The starting design is an 87-residue minibinder that lays its first strand alongside a strand of its target, the E3 ubiquitin-protein ligase RNF25, with helices adding contacts on either side.

Target: MKPDRSSPWEVYITLHPATAEDQDSQYVCFTLVLQVPAQYPNEVPQISIRNPRGLSDEQIHKISQALGHVAKAGLGTAMLYELIEKGKEILTDNNIPHGQCVICLYGFQENEAFTKTPCYHYFHCHCLARYIQHMERELQAQGQEQEQERHHAATKQVGPPDPAYI

Starting binder: PSDEILRKIDEIGRKYNPEIIILVIRLSEGPDVLWIVLLGLSEEERERARREIRRELRGLVPPEKIKIIFLENLEQFFREIYEEILQ

A model of the two together, with the target as the first chain:
Amino acid sequence: MKPDRSSPWEVYITLHPATAEDQDSQYVCFTLVLQVPAQYPNEVPQISIRNPRGLSDEQIHKISQALGHVAKAGLGTAMLYELIEKGKEILTDNNIPHGQCVICLYGFQENEAFTKTPCYHYFHCHCLARYIQHMERELQAQGQEQEQERHHAATKQVGPPDPAYI
Amino acid sequence: PSDEILRKIDEIGRKYNPEIIILVIRLSEGPDVLWIVLLGLSEEERERARREIRRELRGLVPPEKIKIIFLENLEQFFREIYEEILQ
């Protein structure tokens, strides 16, 4: 019989939805923290969630409760693998970010087209497209103003230049 | 480990699409050790990932507190690491 260590050990694993190799479709995530006691599996691990992305406080609470239930149901058997797989399953089934589009400040629905940055900022695709079009018009207008100013500063007029491009 | 450390390790792992497990081994005598377990990497990927983890964690975690482990899958992790840590 091996003596137990005096301190528990910990597992940290960041869980993502199962989207195969499409990491850009992984809109929600969290880090699962499992504090494994010396009496495991005859005592359930302590379960906590760190650094959630795209999840509401209510969702985080429900995930914690679901994992706690899995741990209790698995008491007496090794269940860490089941906890990890359950966390992945919940994220896969709930891969819609809870939060707001950075541009319009409204939430997301299952039937909407949206995207995220690698740092977990979310956009409706429509809102992002409109913002990009606005930026393109501003840059085009600035280029036209600089062209007009250069033309007028030369003090010889042939006629207004064509404002097209850039 | 801090949220910054967790994010950096996750970002490195996602370049290769492996699962990553971080173990905190708390010792009664001496500093805690981080075991960073990467699953399913090829030999070439392992060498690149090792260098990148060491580079990105420089200044955040002393190099002597980091042990990098490469395994094929979670089943192997529980079979082999569980025996070394818990048994």
């Amino acid at each position: 019989m091996k003596p137990d260590r005096s301190s528990p050990w910990e597992v940290y694993i960041t869980l993502h939805p199962a989207t195969a190799e499409d990491q850009d479709s992984q809109y929600v995530c969290f880090t699962l923290v499992l504090q494994v006691p010396a009496q495991y599996p005859n005592e359930v691990p302590q379960i906590s969630i760190r650094n959630p992305r795209g999840l509401s406080d209510e969702q985080i609470h429900k995930i914690s409760q679901a994992l706690g239930h899995v741990a209790k149901a698995g008491l007496g058997t090794a269940m860490l693998y089941e906890l990890i797989e359950k966390g992945k399953e919940i994220l896969t089934d709930n891969n819609i970010p809870h939060g707001q589009c950075v541009i319009c400040l409204y939430g997301f629905q299952e039937n909407e087209a949206f995207t995220k940055t690698p740092c977990y900022h979310y956009f409706h695709c429509h809102c992002l497209a409109r913002y990009i079009q606005h930026m393109e018009r501003e840059l085009q207008a600035q280029g036209q103003e600089q062209e007009q100013e250069r033309h007028h500063a030369a003090t010889k007029q042939v006629g207004p230049p064509d404002p097209a491009y850039i | 480990p801090s949220d910054e450390i967790l994010r950096k390790i996750d970002e490195i792992g996602r370049k290769y699409n492996p699962e990553i497990i971080i173990l905190v081994i708390r010792l009664s005598e001496g500093p805690d050790v981080l075991w960073i377990v990467l699953l399913g990497l090829s030999e070439e990927e392992r060498e690149r990932a090792r260098r990148e983890i060491r580079r990105e964690l420089r200044g955040l975690v002393p190099p002597e507190k980091i042990k990098i482990i490469f395994l094929e899958n979670l089943e192997q992790f529980f079979r082999e690491i569980y025996e070394e840590i818990l048994q």

The binder's Ile22 and Val24 pair backbones with target Tyr12 and Glu10. Its first helix reaches target Arg50 and Gln23, while its third rests against target Trp9, Tyr40, Leu80, Tyr81 and Ile84. All structures and binding outcomes here come from computation, and none has been measured.

Step 1: what do the binder swaps D10V, V24I and R26E do?

Prediction: The calculation disfavors them. Binder position 26 loses its salt bridge to target Glu10, and the pose shifts, with binder Leu23 replacing Ile22 as backbone partner to target Tyr12. The disturbed strand pairing may be the cost.

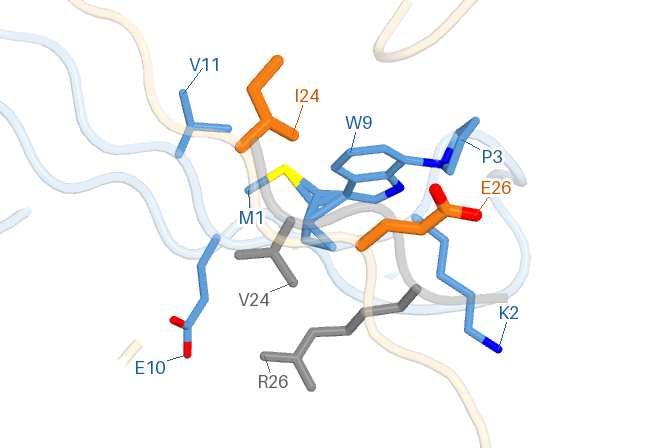
R26E and V24I near target Pro3, Trp9, Glu10 and Val11, with the old binder overlaid on the new pose (old side chains gray, new orange, target blue). Only one of the repeated predictions is pictured each time, with dashes for its possible hydrogen bonds; some don't hold up in repeat predictions, and the text doesn't count them.

Step 2: how about S2Y and R14S?

Prediction: The score is about level with the start. Binder Tyr2 grazes target Tyr12, and Ser14 gives up a hydrogen bond to target Gln23, which seems dispensable here.

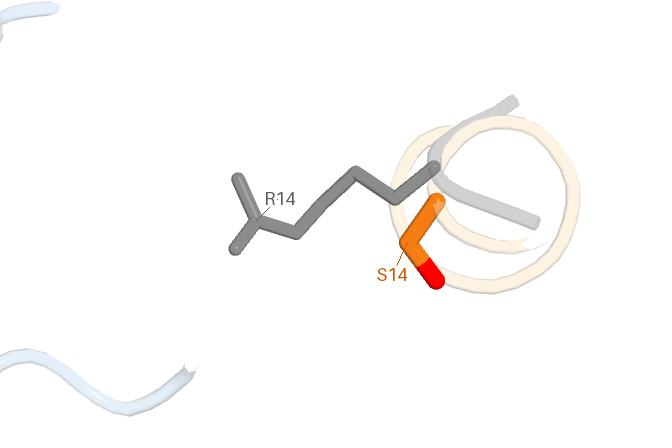
R14S, with the old binder overlaid on the new pose and no target residue close enough to draw.

Step 3: do I22F, L23V and L86I matter?

Prediction: The calculation has no real preference. Binder Phe22 keeps the backbone bond to target Tyr12 and adds packing there. Val23 touches target Trp9 instead of Val11, while binder Ile86 leaves that tryptophan, so gains and losses may cancel.

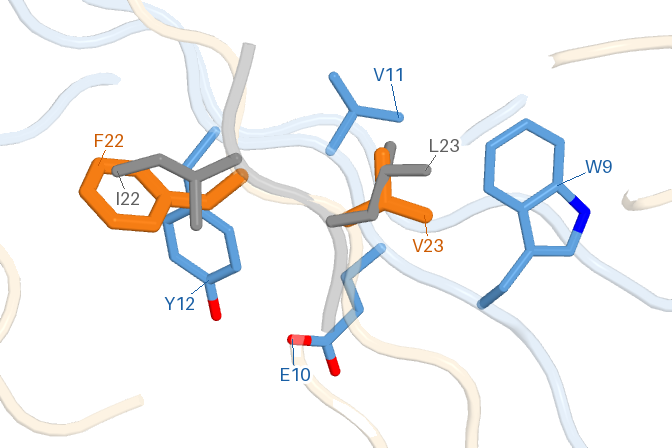
I22F and L23V beside target Trp9, Glu10, Val11 and Tyr12.

Step 4: what follows from I25D, S28W and F78L?

Prediction: The result is roughly a tie. Binder Asp25 gains a backbone bond to target Glu10, and binder Trp28 meets target Ser7. In the third helix, the smaller Leu78 no longer reaches target Ile84.

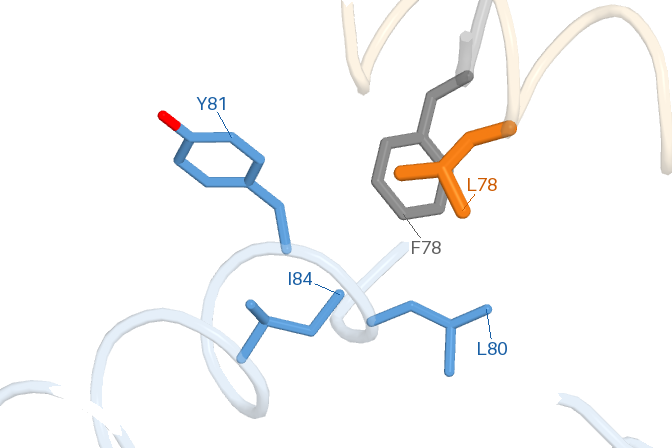
F78L facing target Leu80, Tyr81 and Ile84.

Step 5: how do R7L and Q87P fare?

Prediction: The score hardly moves, plausibly because both sites are peripheral. Binder position 7 has no lasting contact either way, and the tail merely brushes target Arg5 instead of Lys2.

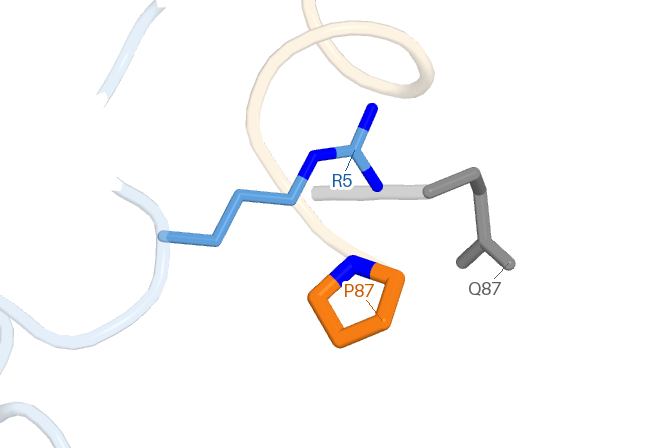
Q87P near target Arg5, with the old binder overlaid on the new pose.

Step 6: what about L6Y, N17K and L74A?

Prediction: This design is inferior by the score. Binder Tyr6 adds hydrogen bonds to target Thr14 and Thr31, but binder Lys17 loses one to target Gln23, and the pose shifts. Shrinking binder Leu74 removes most of its hydrophobic contact with target Tyr81 and Ile84, which the new bonds may not repay.

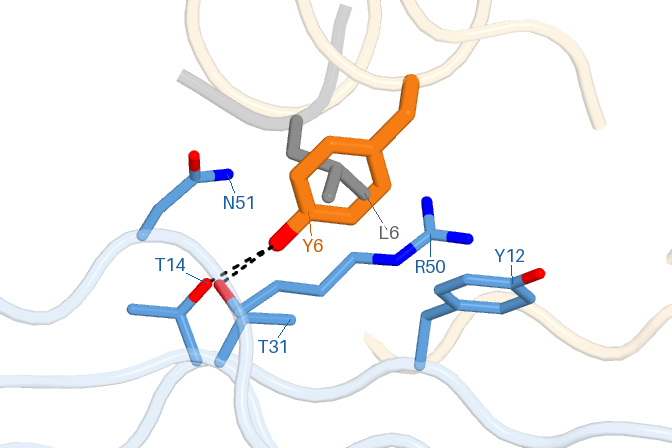
L6Y among target Tyr12, Thr14, Thr31, Arg50 and Asn51.

Step 7: where do R26P and Y82F take the design?

Prediction: The calculation favors the pair, which replaces the start as the current lead. In the loop after the binder's first strand, Pro26 trades the salt bridge for packing against target Ser7, Pro8 and Trp9, plus a backbone bond to target Asp4. Binder Phe82, lacking tyrosine's hydroxyl, keeps target Tyr40 and adds Trp9 and Leu80. Both swaps seem to suit this largely nonpolar patch, and either could be responsible.

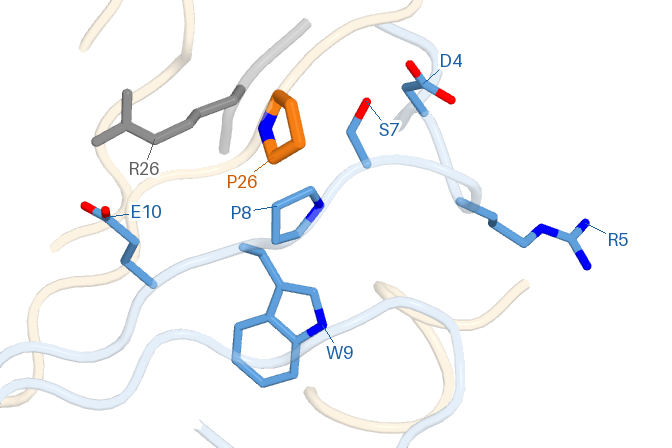
R26P beside target Asp4, Ser7, Pro8, Trp9 and Glu10.

Step 8: what do L27I, I85V and Q87M change?

Prediction: They score on a par with the current lead. Binder position 27 still touches target Met1. Binder Val85 lets go of target Trp9, but neighboring Leu86 regains it, and binder Met87 finds target Tyr40.

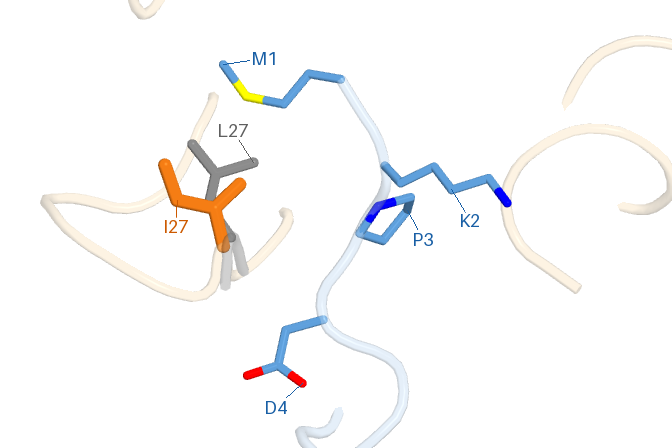
L27I near target Met1, Lys2, Pro3 and Asp4.

Step 9: how do R14A, L23Y and L86M compare?

Prediction: The trio is disfavored by the calculation. Binder Ala14 cannot make arginine's hydrogen bonds to target His16 and Gln26, and binder Met86 makes only glancing contacts. On the binder's strand, Tyr23 loses leucine's packing against target Trp9 and Val11, perhaps because the ring fits poorly.

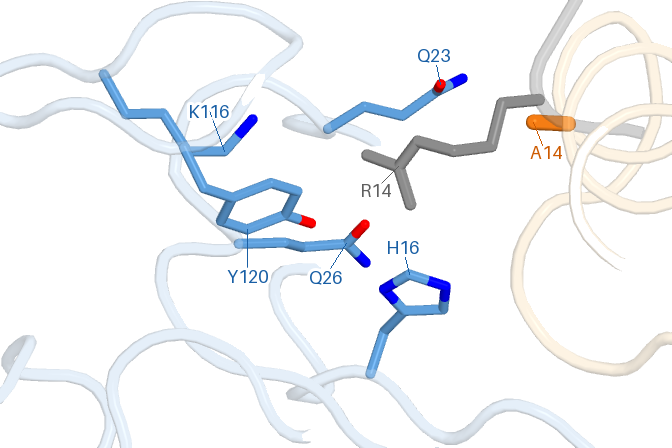
R14A near target His16, Gln23, Gln26 and Lys116.

Step 10: what happens with P1M, I25P and L86Y?

Prediction: The design is superior by the score and becomes the current lead. Where leucine only skimmed the surface, binder Tyr86 lies against target Trp9, Val36, Pro37, Ala38 and Tyr40, and hydrogen-bonds to that valine's backbone. Binder Pro25 moves from target Pro3 to Trp9, while binder Met1 keeps proline's contacts. The tyrosine, a broad ring with a polar tip, looks the likeliest contributor, though it is not tested alone.

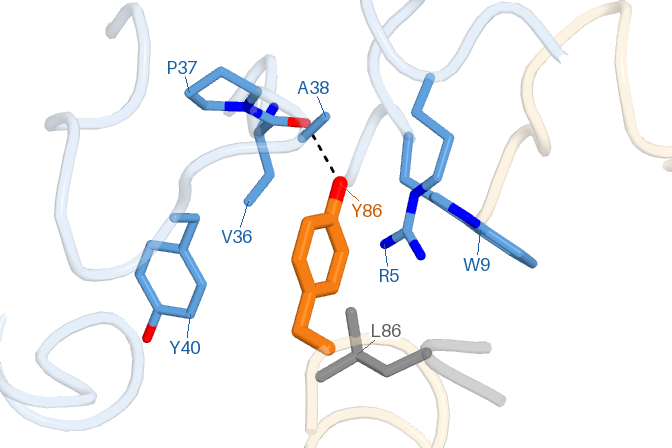
L86Y among target Trp9, Val36, Pro37, Ala38 and Tyr40.

Step 11: do W35F and R46K make a difference?

Prediction: They are inferior to the current lead by the score. On the binder's second strand, the smaller Phe35 loses tryptophan's contact with target Trp9. Binder position 46 is off the interface before and after, so the ring swap is the likelier cause.

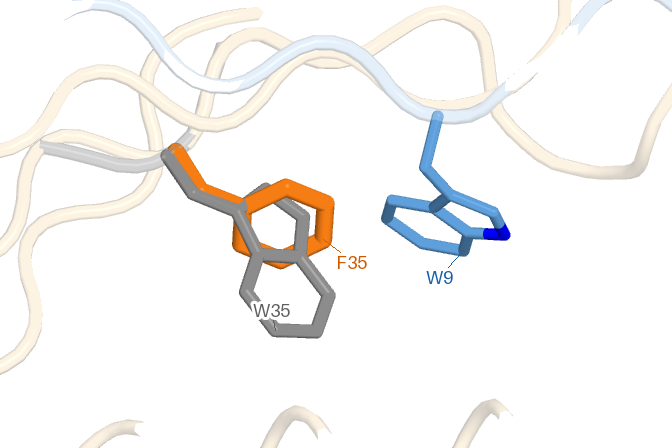
W35F near target Trp9.

Step 12: what comes of D3E, D10E and L27P?

Prediction: The calculation disfavors this set. Binder Glu3 keeps the salt bridge to target Arg50, binder Glu10 bonds to target Thr31 and Asn51, and binder Pro27 stays marginal. Hydrogen bonds to target Arg50 and Gln23 disappear elsewhere, possibly outweighing the gains.

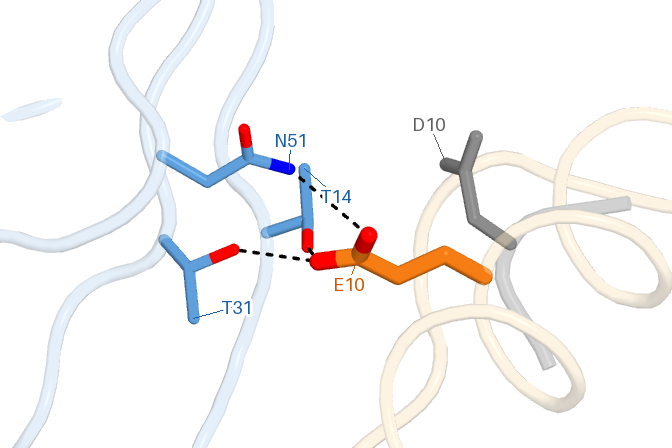
D10E beside target Thr14, Thr31 and Asn51.

Step 13: how does W35F fare alongside Y86L?

Prediction: The combination is inferior by the score. Binder Phe35 again misses target Trp9. Leu86 holds only that tryptophan, giving up tyrosine's wider packing and its hydrogen bond.

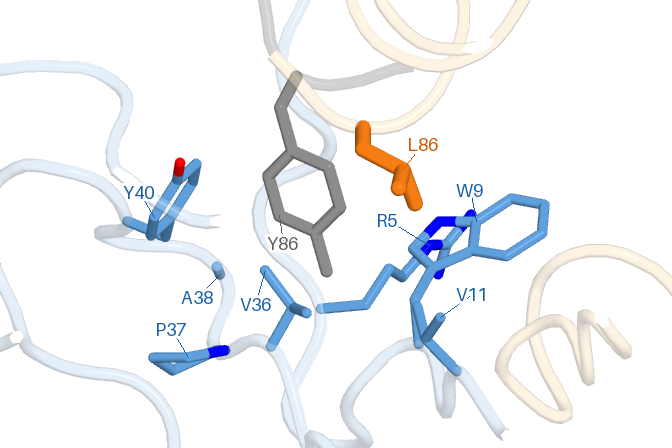
Y86L near target Trp9, Val11, Val36 and Tyr40.

Step 14: and I69V with Y86L?

Prediction: This pair is also disfavored by the calculation. Binder position 69, on the third strand, has no stable target contact, and Leu86 just brushes target Val36 and Tyr40. That points to the missing tyrosine, although an effect inside the binder remains possible.

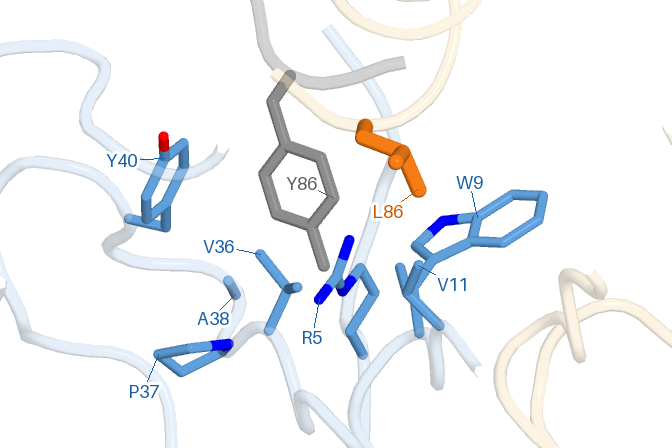
Y86L with target Trp9, Val36, Pro37, Ala38 and Tyr40.

Step 15: what about D3M and Y86I?

Prediction: By the score, the variant is inferior. Neutral Met3 in the binder cannot form the salt bridge to target Arg50, and binder Ile86 retains only target Trp9. Either loss could matter.

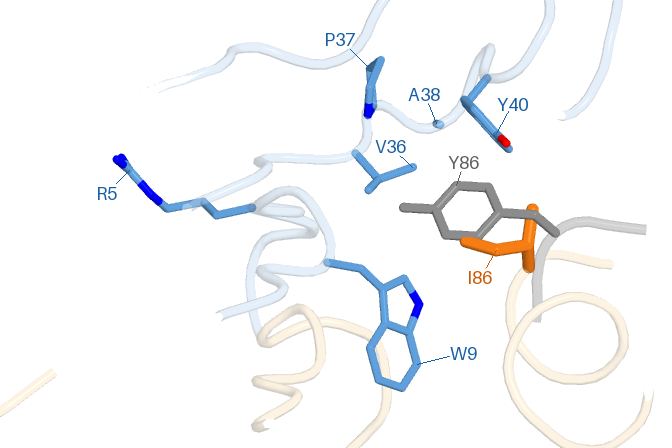
Y86I near target Trp9, Val36 and Tyr40.

Step 16: what do L23F and Y86L do together?

Prediction: The calculation strongly disfavors them. Binder Leu86 again keeps only target Trp9, while binder Phe23 and Pro25 both lose that residue. The drop exceeds those of the earlier Y86L variants, suggesting, as in step 9, that a ring is unwelcome at binder position 23.

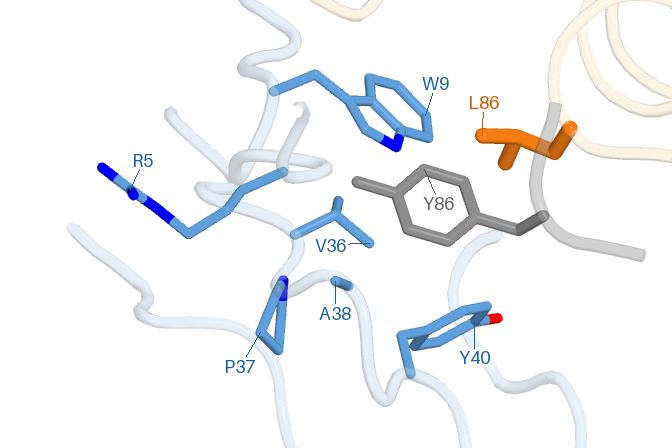
Y86L beside target Arg5, Trp9, Val36 and Tyr40.

Step 17: how do D3E, I9L and Y86L turn out?

Prediction: They are inferior by the score. Binder Glu3 preserves its salt bridge, and Leu9 stays off the interface. Binder Leu86 reaches target Trp9 and Val36 but lacks tyrosine's hydrogen bond and breadth, a likely part of the cost.

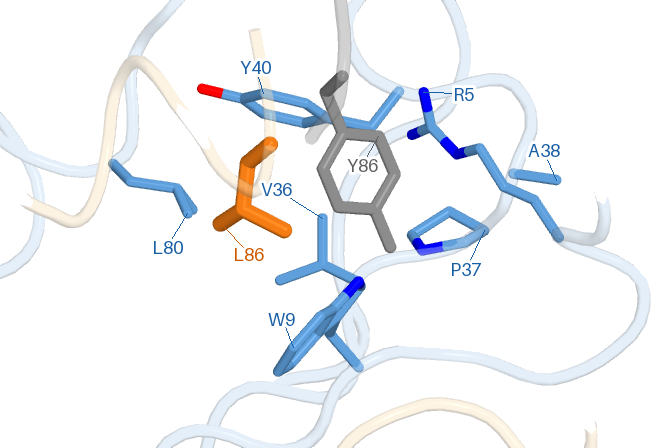
Y86L among target Trp9, Val36, Tyr40 and Leu80.

The best design overall is the lead from step 10, carrying P1M, I25P, R26P, Y82F and L86Y. It is far superior to the start by the score, and its interface is predicted with confidence.

Final binder: MSDEILRKIDEIGRKYNPEIIILVPPLSEGPDVLWIVLLGLSEEERERARREIRRELRGLVPPEKIKIIFLENLEQFFREIFEEIYQ

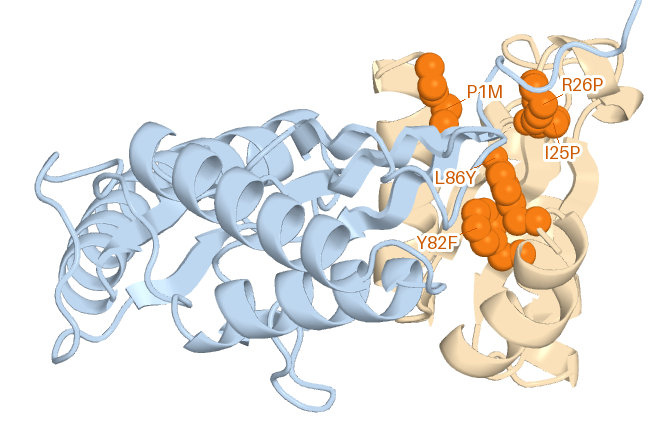
The final complex, with the target pale blue, the binder pale orange and side chains that differ from the start as orange spheres.

So what does RNF25 want? The predictions favor a binder that keeps positions 22 and 24 paired with the backbone of target Tyr12 and Glu10, and surrounds target Trp9 with nonpolar side chains: here the binder's Leu23, Pro25, Pro26, Trp35 and Ile85. The favored design also puts tyrosine at 86, bonded to the backbone of target Val36, with phenylalanine nearby at 82. Binder Leu74 and Phe78 cover the target helix around Tyr81. At the edges, binder Asp3, Asn17 and Glu19 meet target Arg50, Gln23 and Lys88, respectively.

Because the swaps come in groups, the warnings are inferences. The predictions disfavor designs that shift the strand pairing, put an aromatic ring at binder position 23, shrink 35 or 74, or replace Tyr86 with an aliphatic side chain. Extra hydrogen bonds from the first helix bring no predicted advantage when established contacts are lost along the way.